Biochemist: The target is a bacterial FeS cluster biogenesis domain-containing protein, with this sequence: MSSTDKNTLNITITDAAAQHIQALMDKAPEEAVALRLGIKTTGCSGNAYDIKYVEQAVDSSVDDEVKDNGAVLYIPKIYSWMLIGMTIDFITDELGNSRFDFVNPNETGRCGCGESFTVQR
The starting design is an 86-residue minibinder: SNNPLAFLSKRQERMFLNIIDMFKEVIIKFMSLGEMRLVREIQAFLMREIPRLLENPGITEKEFRKFMRKMRRNLRKHRRALARLQ
Where do they meet?

Structural biologist: The binder's first two helices and opening loop face a short target helix bearing Ser80 and Trp81. Nearby are the target's loop residues Val62, Lys77, Ile78 and Ile84, and its strand residue Asp64. All the structures and binding effects we discuss are computed predictions, not laboratory measurements.

Biochemist: What happens if the binder takes proline 4 to valine and methionine 36 to asparagine?

Structural biologist: Pro4, in the opening loop, rests on target Ile78, while Met36, in helix 2, grazes target Asn106. The pair is predicted to be neutral, so the starting design stays. Both contacts persist, and valine probably offers a small nonpolar surface much as proline does.

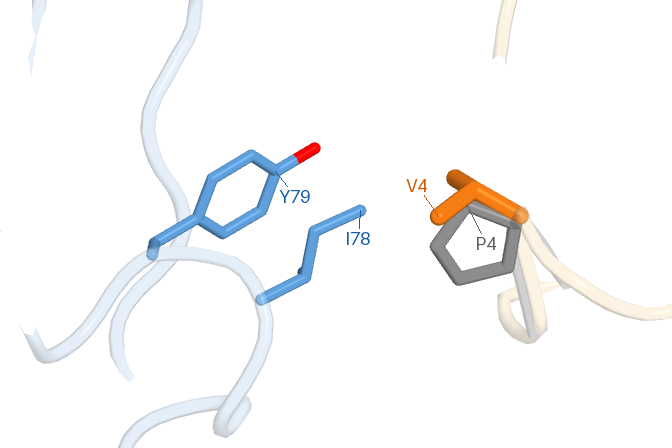
Proline 4 to valine beside target Ile78 and Tyr79, with the old side chain gray, the new one orange and target residues blue. Each close-up shows one of several predicted models, with close polar atoms joined by dashes; the text counts only contacts that most of the models share.

Biochemist: And isoleucine 28 to glutamine with methionine 31 to lysine?

Structural biologist: Both original residues sit in helix 1 against target Ile84, and Ile28 also meets target Leu9. Predicted binding is weaker. Gln28 and Lys31 hydrogen-bond to the target backbone at Thr8 and Ile84, respectively, but the Leu9 contact goes. Those bonds may not repay the lost hydrophobic packing.

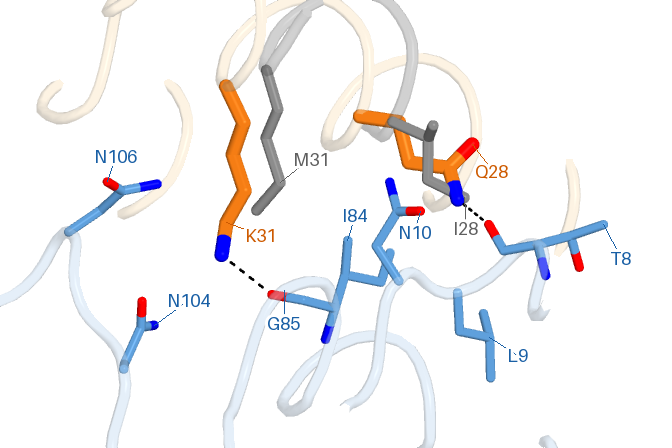
Isoleucine 28 to glutamine and methionine 31 to lysine, near target Thr8, Leu9 and Ile84.

Biochemist: What about leucine 5 to phenylalanine and leucine 46 to methionine?

Structural biologist: Leu5 in the loop touches target Ile78, and Leu46 in helix 2 touches target Trp81. The combination is predicted to be deleterious. The replacements keep the same partners, so the contacts don't explain why.

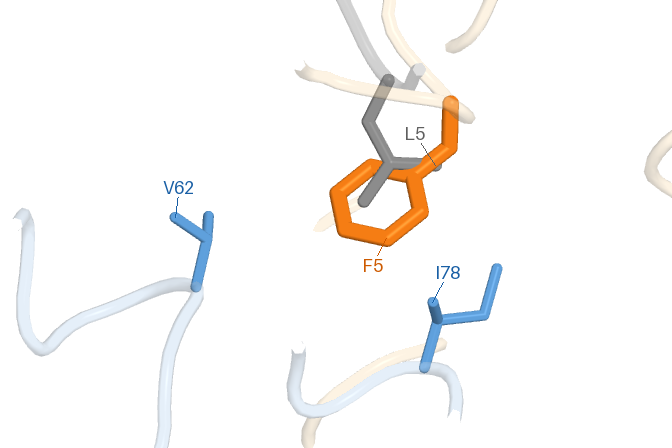
Leucine 5 to phenylalanine, with target Val62 and Ile78.

Biochemist: How does phenylalanine 16 to tyrosine fare with aspartate 21 to leucine?

Structural biologist: In helix 1, Phe16 lies against target Ile78, and Asp21 forms a salt bridge with target Lys77 while sitting near the like-charged target Asp64. Predicted binding is far weaker. The binder shifts, Tyr16 hydrogen-bonds to the backbone of target Ile78, and Leu21 finds no lasting partner. Binder Lys24 also loses its hydrogen bond to target Ser80. Either mutation could be behind the rearrangement.

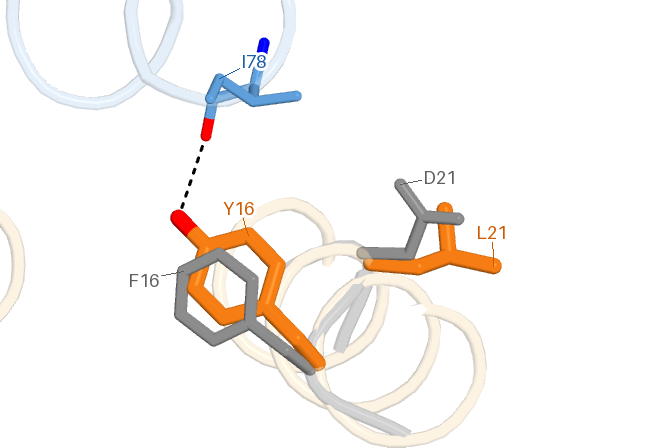
Phenylalanine 16 to tyrosine and aspartate 21 to leucine, with target Ile78 and the old binder overlaid on the new pose.

Biochemist: Suppose we take glutamate 13 to phenylalanine and aspartate 21 to histidine?

Structural biologist: Glu13, in helix 1, only brushes target Val62, and Asp21 has its bridge to target Lys77. These mutations are predicted to be tolerated, without a gain. Phe13 settles on Val62 as binder Leu17 leaves it, and His21 makes no stable contact. The bridge seems dispensable here, though new packing could mask its loss.

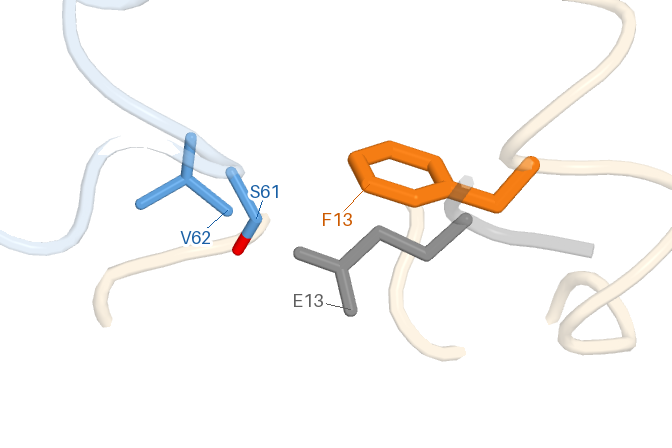
Glutamate 13 to phenylalanine, beside target Ser61 and Val62.

Biochemist: And methionine 15 to alanine with methionine 36 to glutamine?

Structural biologist: Met15, in helix 1, has no consistent target partner, and Met36 skims target Asn106. Predicted binding is about the same, so we still hold the starting design. Ala15 and Gln36 are just as peripheral, which probably explains it.

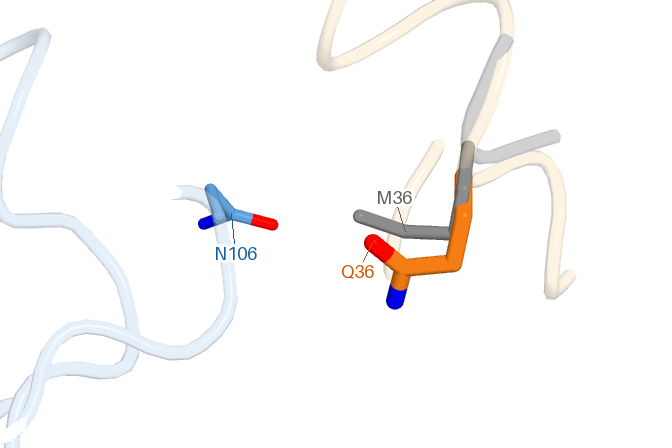
Methionine 36 to glutamine, near target Asn106.

Biochemist: What comes of leucine 5 to glutamine and glutamine 43 to isoleucine?

Structural biologist: Leu5 contacts target Ile78, while Gln43, in helix 2, lies on target Trp81 and hydrogen-bonds to its backbone. The pair is predicted to be beneficial, and this mutant becomes the best design so far. Gln5 still meets Ile78, and Ile43 leans on target Asn106. Elsewhere, binder Asn2 and Asn3 engage target Arg36, and binder Ile20 reaches Trp81. The broader interface may account for the gain, but neither mutation can be credited alone.

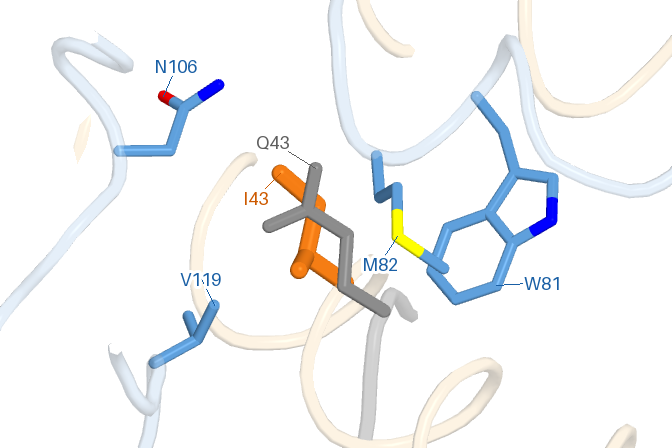
Glutamine 43 to isoleucine, among target Trp81, Met82, Asn106 and Val119.

Biochemist: On that background, what about lysine 24 to isoleucine and isoleucine 50 to leucine?

Structural biologist: Lys24, in helix 1, forms a salt bridge with target Asp64, hydrogen-bonds to target Ser80 and lies along target Trp81 and Ile84, with the target's positive Lys77 nearby. Ile50, in helix 2, touches Trp81. The change is predicted to be severely damaging. Both replacements contact only Trp81. The likely cost is losing lysine's charged tip, whose polar bonds isoleucine cannot make.

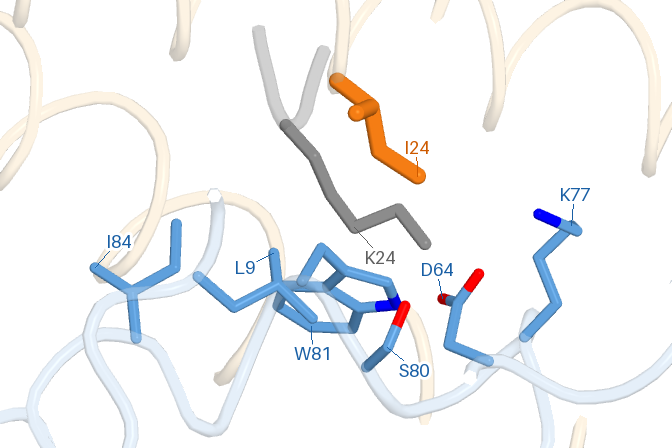
Lysine 24 to isoleucine, with target Asp64, Ser80, Trp81 and Ile84.

Biochemist: And aspartate 21 to serine with lysine 24 to threonine?

Structural biologist: The original residues pair with target Lys77 and Asp64, respectively. Predicted binding is weaker than for the best design so far. Ser21 scarcely reaches Lys77, and Thr24 keeps only target Ile84. Short, uncharged side chains apparently cannot stand in for that polar network.

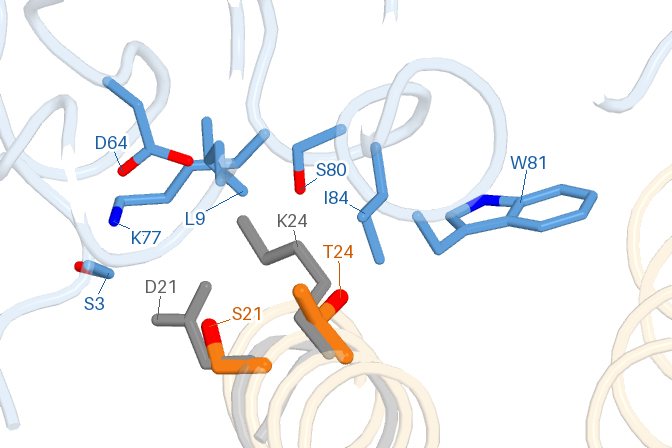
Lysine 24 to threonine and aspartate 21 to serine, near target Asp64, Lys77 and Ile84.

Biochemist: How about isoleucine 28 to valine and isoleucine 50 to glutamine?

Structural biologist: At this point Ile28 rests on target Ile84, and Ile50 on target Trp81. Predicted binding is stronger, and both mutations carry forward. Val28 touches target Leu9 as well as Ile84. Gln50 lies against target Ile78 and Trp81, hydrogen-bonding to the Ile78 backbone and to Trp81. An amide that adds bonds while preserving packing plausibly helps, although valine's fit may contribute too.

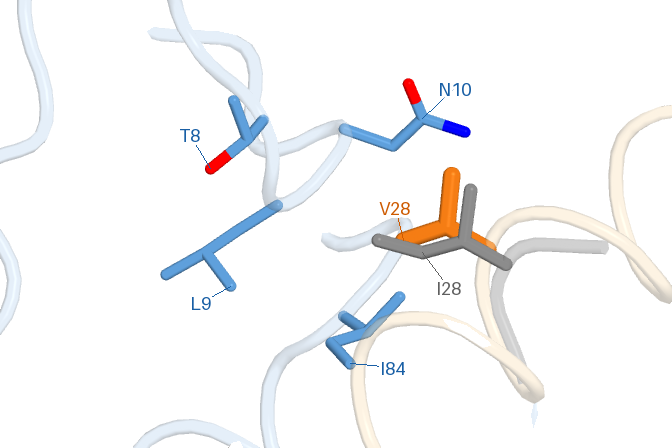
Isoleucine 28 to valine, beside target Leu9 and Ile84.

Biochemist: What do proline 4 to serine and methionine 47 to tryptophan do?

Structural biologist: Pro4 sits on target Ile78, and Met47, in helix 2, on target Trp81 and Met82. Together they are predicted to be strongly deleterious mutations. Ser4 has no lasting contact, and binder Asn2 loses a backbone hydrogen bond to target Arg36. Trp47 keeps both partners and adds target Thr41. A loosened opening loop may be responsible, though tryptophan's share isn't isolated.

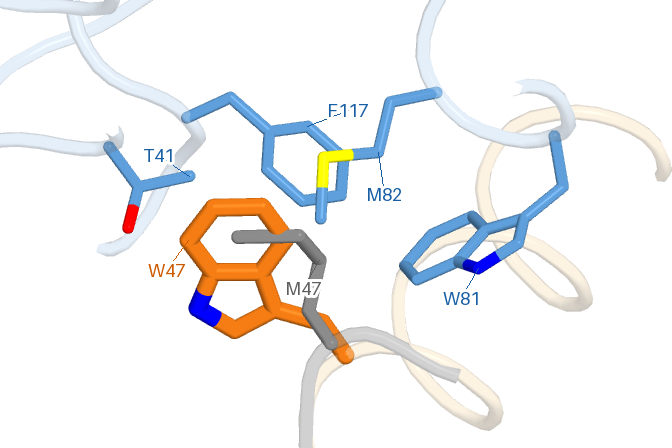
Methionine 47 to tryptophan, with target Thr41, Trp81 and Met82.

Biochemist: And phenylalanine 16 to serine with methionine 36 to leucine?

Structural biologist: Phe16 now only grazes target Ile78, as Met36 does target Asn106. Predicted binding is much weaker. The mutant cannot be placed reliably on the target, so there are no new contacts to interpret. Phenylalanine might support the binder's own fold, but that is conjecture.

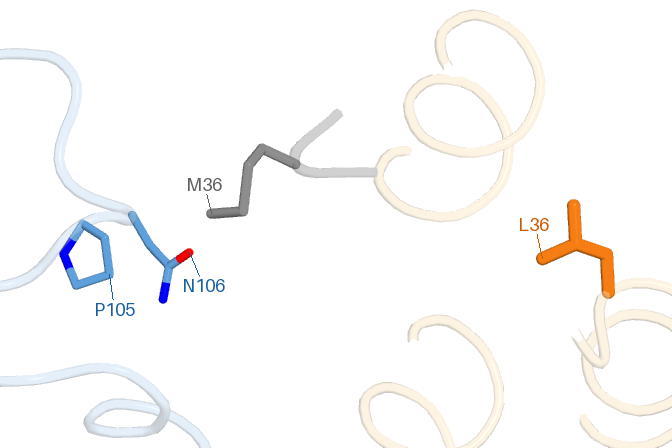
Methionine 36 to leucine near target Pro105 and Asn106, with the mutant overlaid on the earlier design's pose.

Biochemist: What about lysine 24 to aspartate with methionine 47 to tryptophan?

Structural biologist: Lys24 bonds to target Asp64 and Ser80 amid the target's Leu9, Trp81 and Ile84, while Met47 meets target Trp81 and Met82. This pairing is predicted to be highly damaging. The binder moves, leaving Asp24 touching and hydrogen-bonding to Trp81 alone, while Trp47 bonds to the backbone of Met82. A negative charge probably suits the neighborhood of Asp64 poorly.

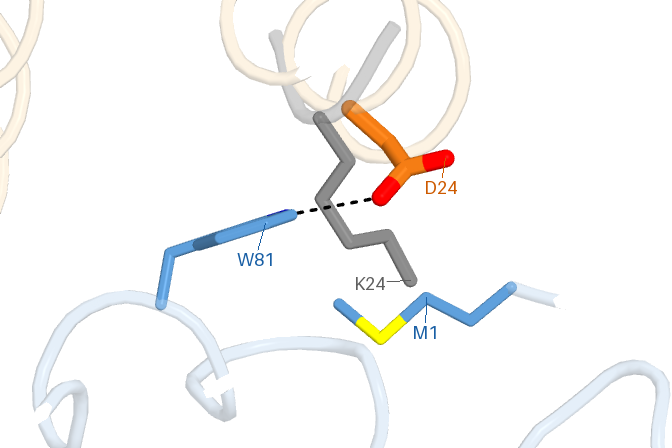
Lysine 24 to aspartate, with target Met1 and Trp81 and the old binder overlaid on the new pose.

Biochemist: And isoleucine 43 to histidine with methionine 47 to tryptophan?

Structural biologist: Ile43 contacts target Asn106, and Met47 target Trp81 and Met82. The effect is predicted to be neutral, and neither is kept. His43 hydrogen-bonds to the Trp81 backbone and touches target Met82, Asn106 and Val119, while Trp47 adds target Asn47. So tryptophan can apparently be accommodated here, but extra contacts need not bring a gain.

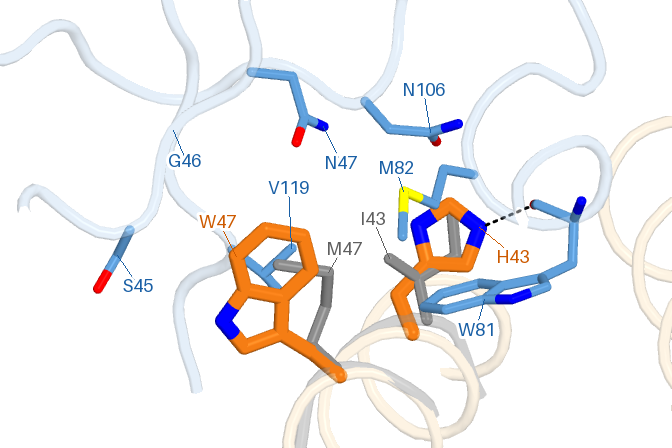
Methionine 47 to tryptophan and isoleucine 43 to histidine, among target Asn47, Trp81, Met82 and Asn106.

Biochemist: How do lysine 24 to arginine and leucine 54 to glutamine fare?

Structural biologist: Lys24 has its polar and nonpolar contacts around target Asp64 and Ser80, and Leu54, in helix 2, just brushes target Ile78. Here predicted binding is far weaker. Arg24 retains the salt bridge and hydrogen bond but loses target Leu9 and Ile84 as the binder shifts, and Gln54 hydrogen-bonds to target Tyr79. That suggests shape matters alongside charge at position 24, although Gln54 could also be at fault.

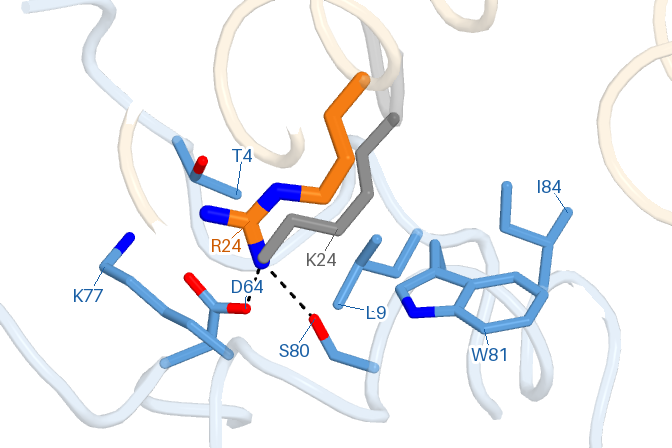
Lysine 24 to arginine, with target Leu9, Asp64, Ser80 and Trp81.

Biochemist: And lysine 24 to tyrosine with leucine 54 to methionine?

Structural biologist: Again Lys24 starts out bonded to target Asp64 and Ser80, with Leu54 at the edge of target Ile78. The mutations are predicted to be sharply deleterious. In an altered pose, Tyr24 touches only target Leu9, while Met54 rests on Ile78. An aromatic ring seems unable to replace lysine's flexible stem and charged end.

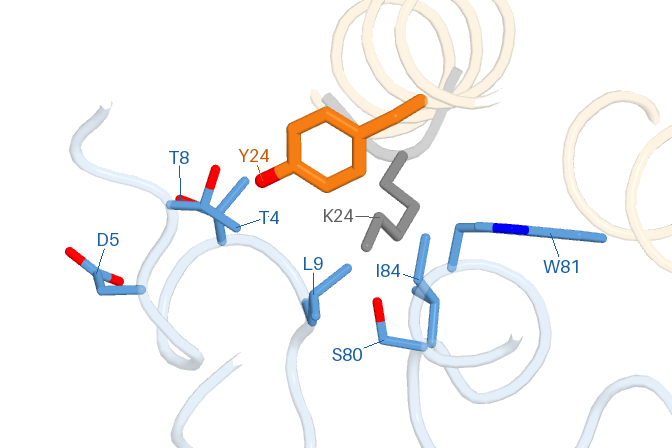
Lysine 24 to tyrosine, near target Leu9, Ser80, Trp81 and Ile84.

Biochemist: What happens with methionine 31 to arginine and methionine 47 to alanine?

Structural biologist: Met31 covers target Ile84 and Gly85, and Met47 target Trp81 and Met82. The pair is predicted to be advantageous and joins the best design so far. Arg31 trades the old packing for a hydrogen bond to target Asn10, Ala47 keeps Trp81, and binder Leu54 closes onto target Ile78. Arginine's reach may suit this polar edge, or alanine may let helix 2 seat better.

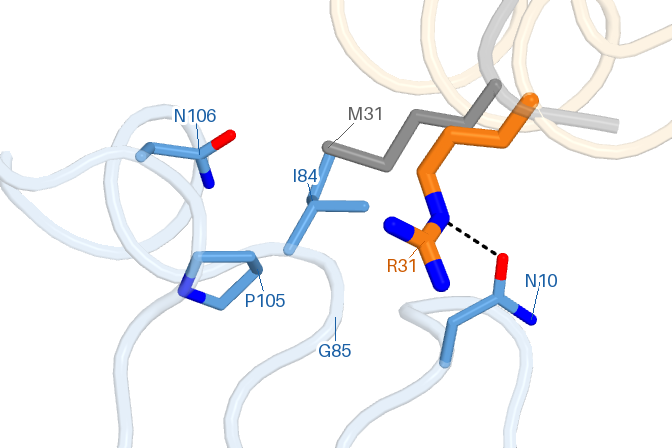
Methionine 31 to arginine, beside target Asn10, Ile84 and Gly85.

Biochemist: From there, what about isoleucine 43 to glutamine and glutamine 50 to threonine?

Structural biologist: Ile43 now touches target Trp81 and Asn106, and Gln50 hydrogen-bonds to Trp81 and the backbone of target Ile78. Predicted binding is weaker. Gln43 regains its bond to the Trp81 backbone, but Thr50 hardly reaches that residue. Threonine is probably too short to make the bonds glutamine made at position 50, though both mutations may count.

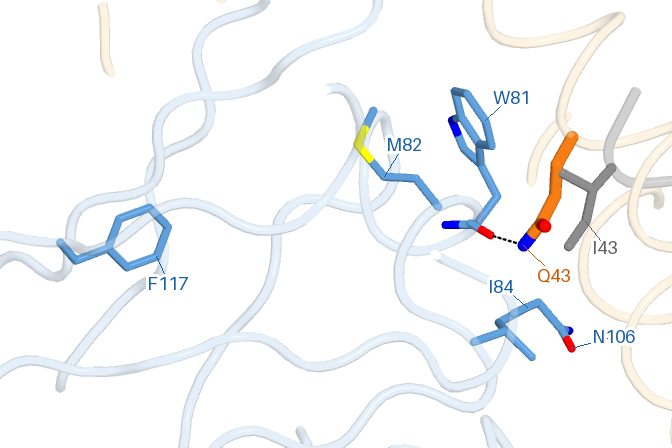
Isoleucine 43 to glutamine, with target Trp81, Met82 and Asn106.

Biochemist: And arginine 31 to histidine with leucine 46 to histidine?

Structural biologist: Arg31 bonds to target Asn10, and Leu46 presses against target Trp81. This is predicted to be very damaging. His31 touches Asn10 and target Ile84 without the hydrogen bond, and His46 stays on Trp81. The binder shifts, and its Leu17 leaves target Val62 and Lys77. The missing bond or a more polar group at position 46 could be responsible.

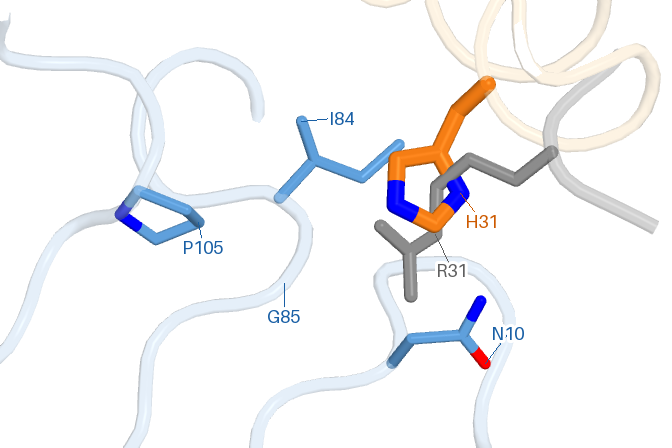
Arginine 31 to histidine, near target Asn10 and Ile84.

Biochemist: Which design comes out best overall?

Structural biologist: The one combining leucine 5 to glutamine, isoleucine 28 to valine, methionine 31 to arginine, glutamine 43 to isoleucine, methionine 47 to alanine and isoleucine 50 to glutamine. Its predicted binding is far stronger than the starting design's, and its interface is modelled with confidence. Its sequence is: SNNPQAFLSKRQERMFLNIIDMFKEVIVKFRSLGEMRLVREIIAFLAREQPRLLENPGITEKEFRKFMRKMRRNLRKHRRALARLQ

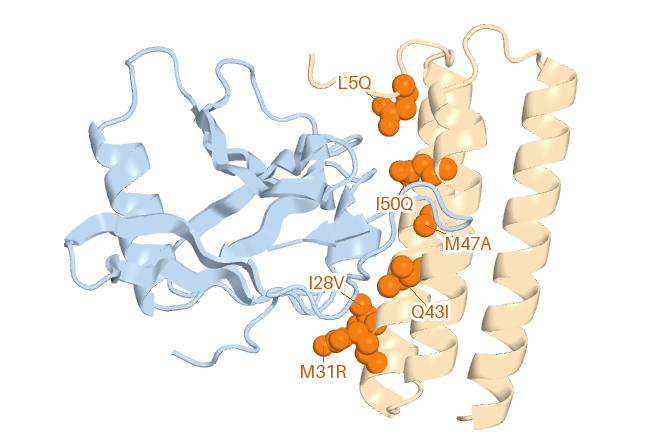
The whole final complex, with the target pale blue, the binder pale orange and side chains that differ from the start as orange spheres.

Biochemist: So what does this target want from a binder?

Structural biologist: The predictions favor a mostly nonpolar cradle for target Trp81, built from binder Ile20, Ile43, Leu46 and Ala47, with Gln50 hydrogen-bonding to that tryptophan and to the backbone of target Ile78. Binder Ile27 and Val28 cover target Ile84 with aliphatic side chains, while binder Pro4, Gln5 and Leu54 gather around Ile78. At the edge, the long binder Arg31 reaches target Asn10.

The most consistent preference is for lysine at binder position 24, where its tip bonds to target Asp64 and Ser80 and its stem lies against nonpolar neighbors. Every mutant replacing it has weaker predicted binding, even with arginine. The predictions also argue against replacing binder Phe16 or Leu46, shortening Gln50, or putting serine at position 4 or glutamine at 28, whereas positions 13 and 15 look more forgiving. Because the mutations came in pairs, each of these single-position preferences remains an inference.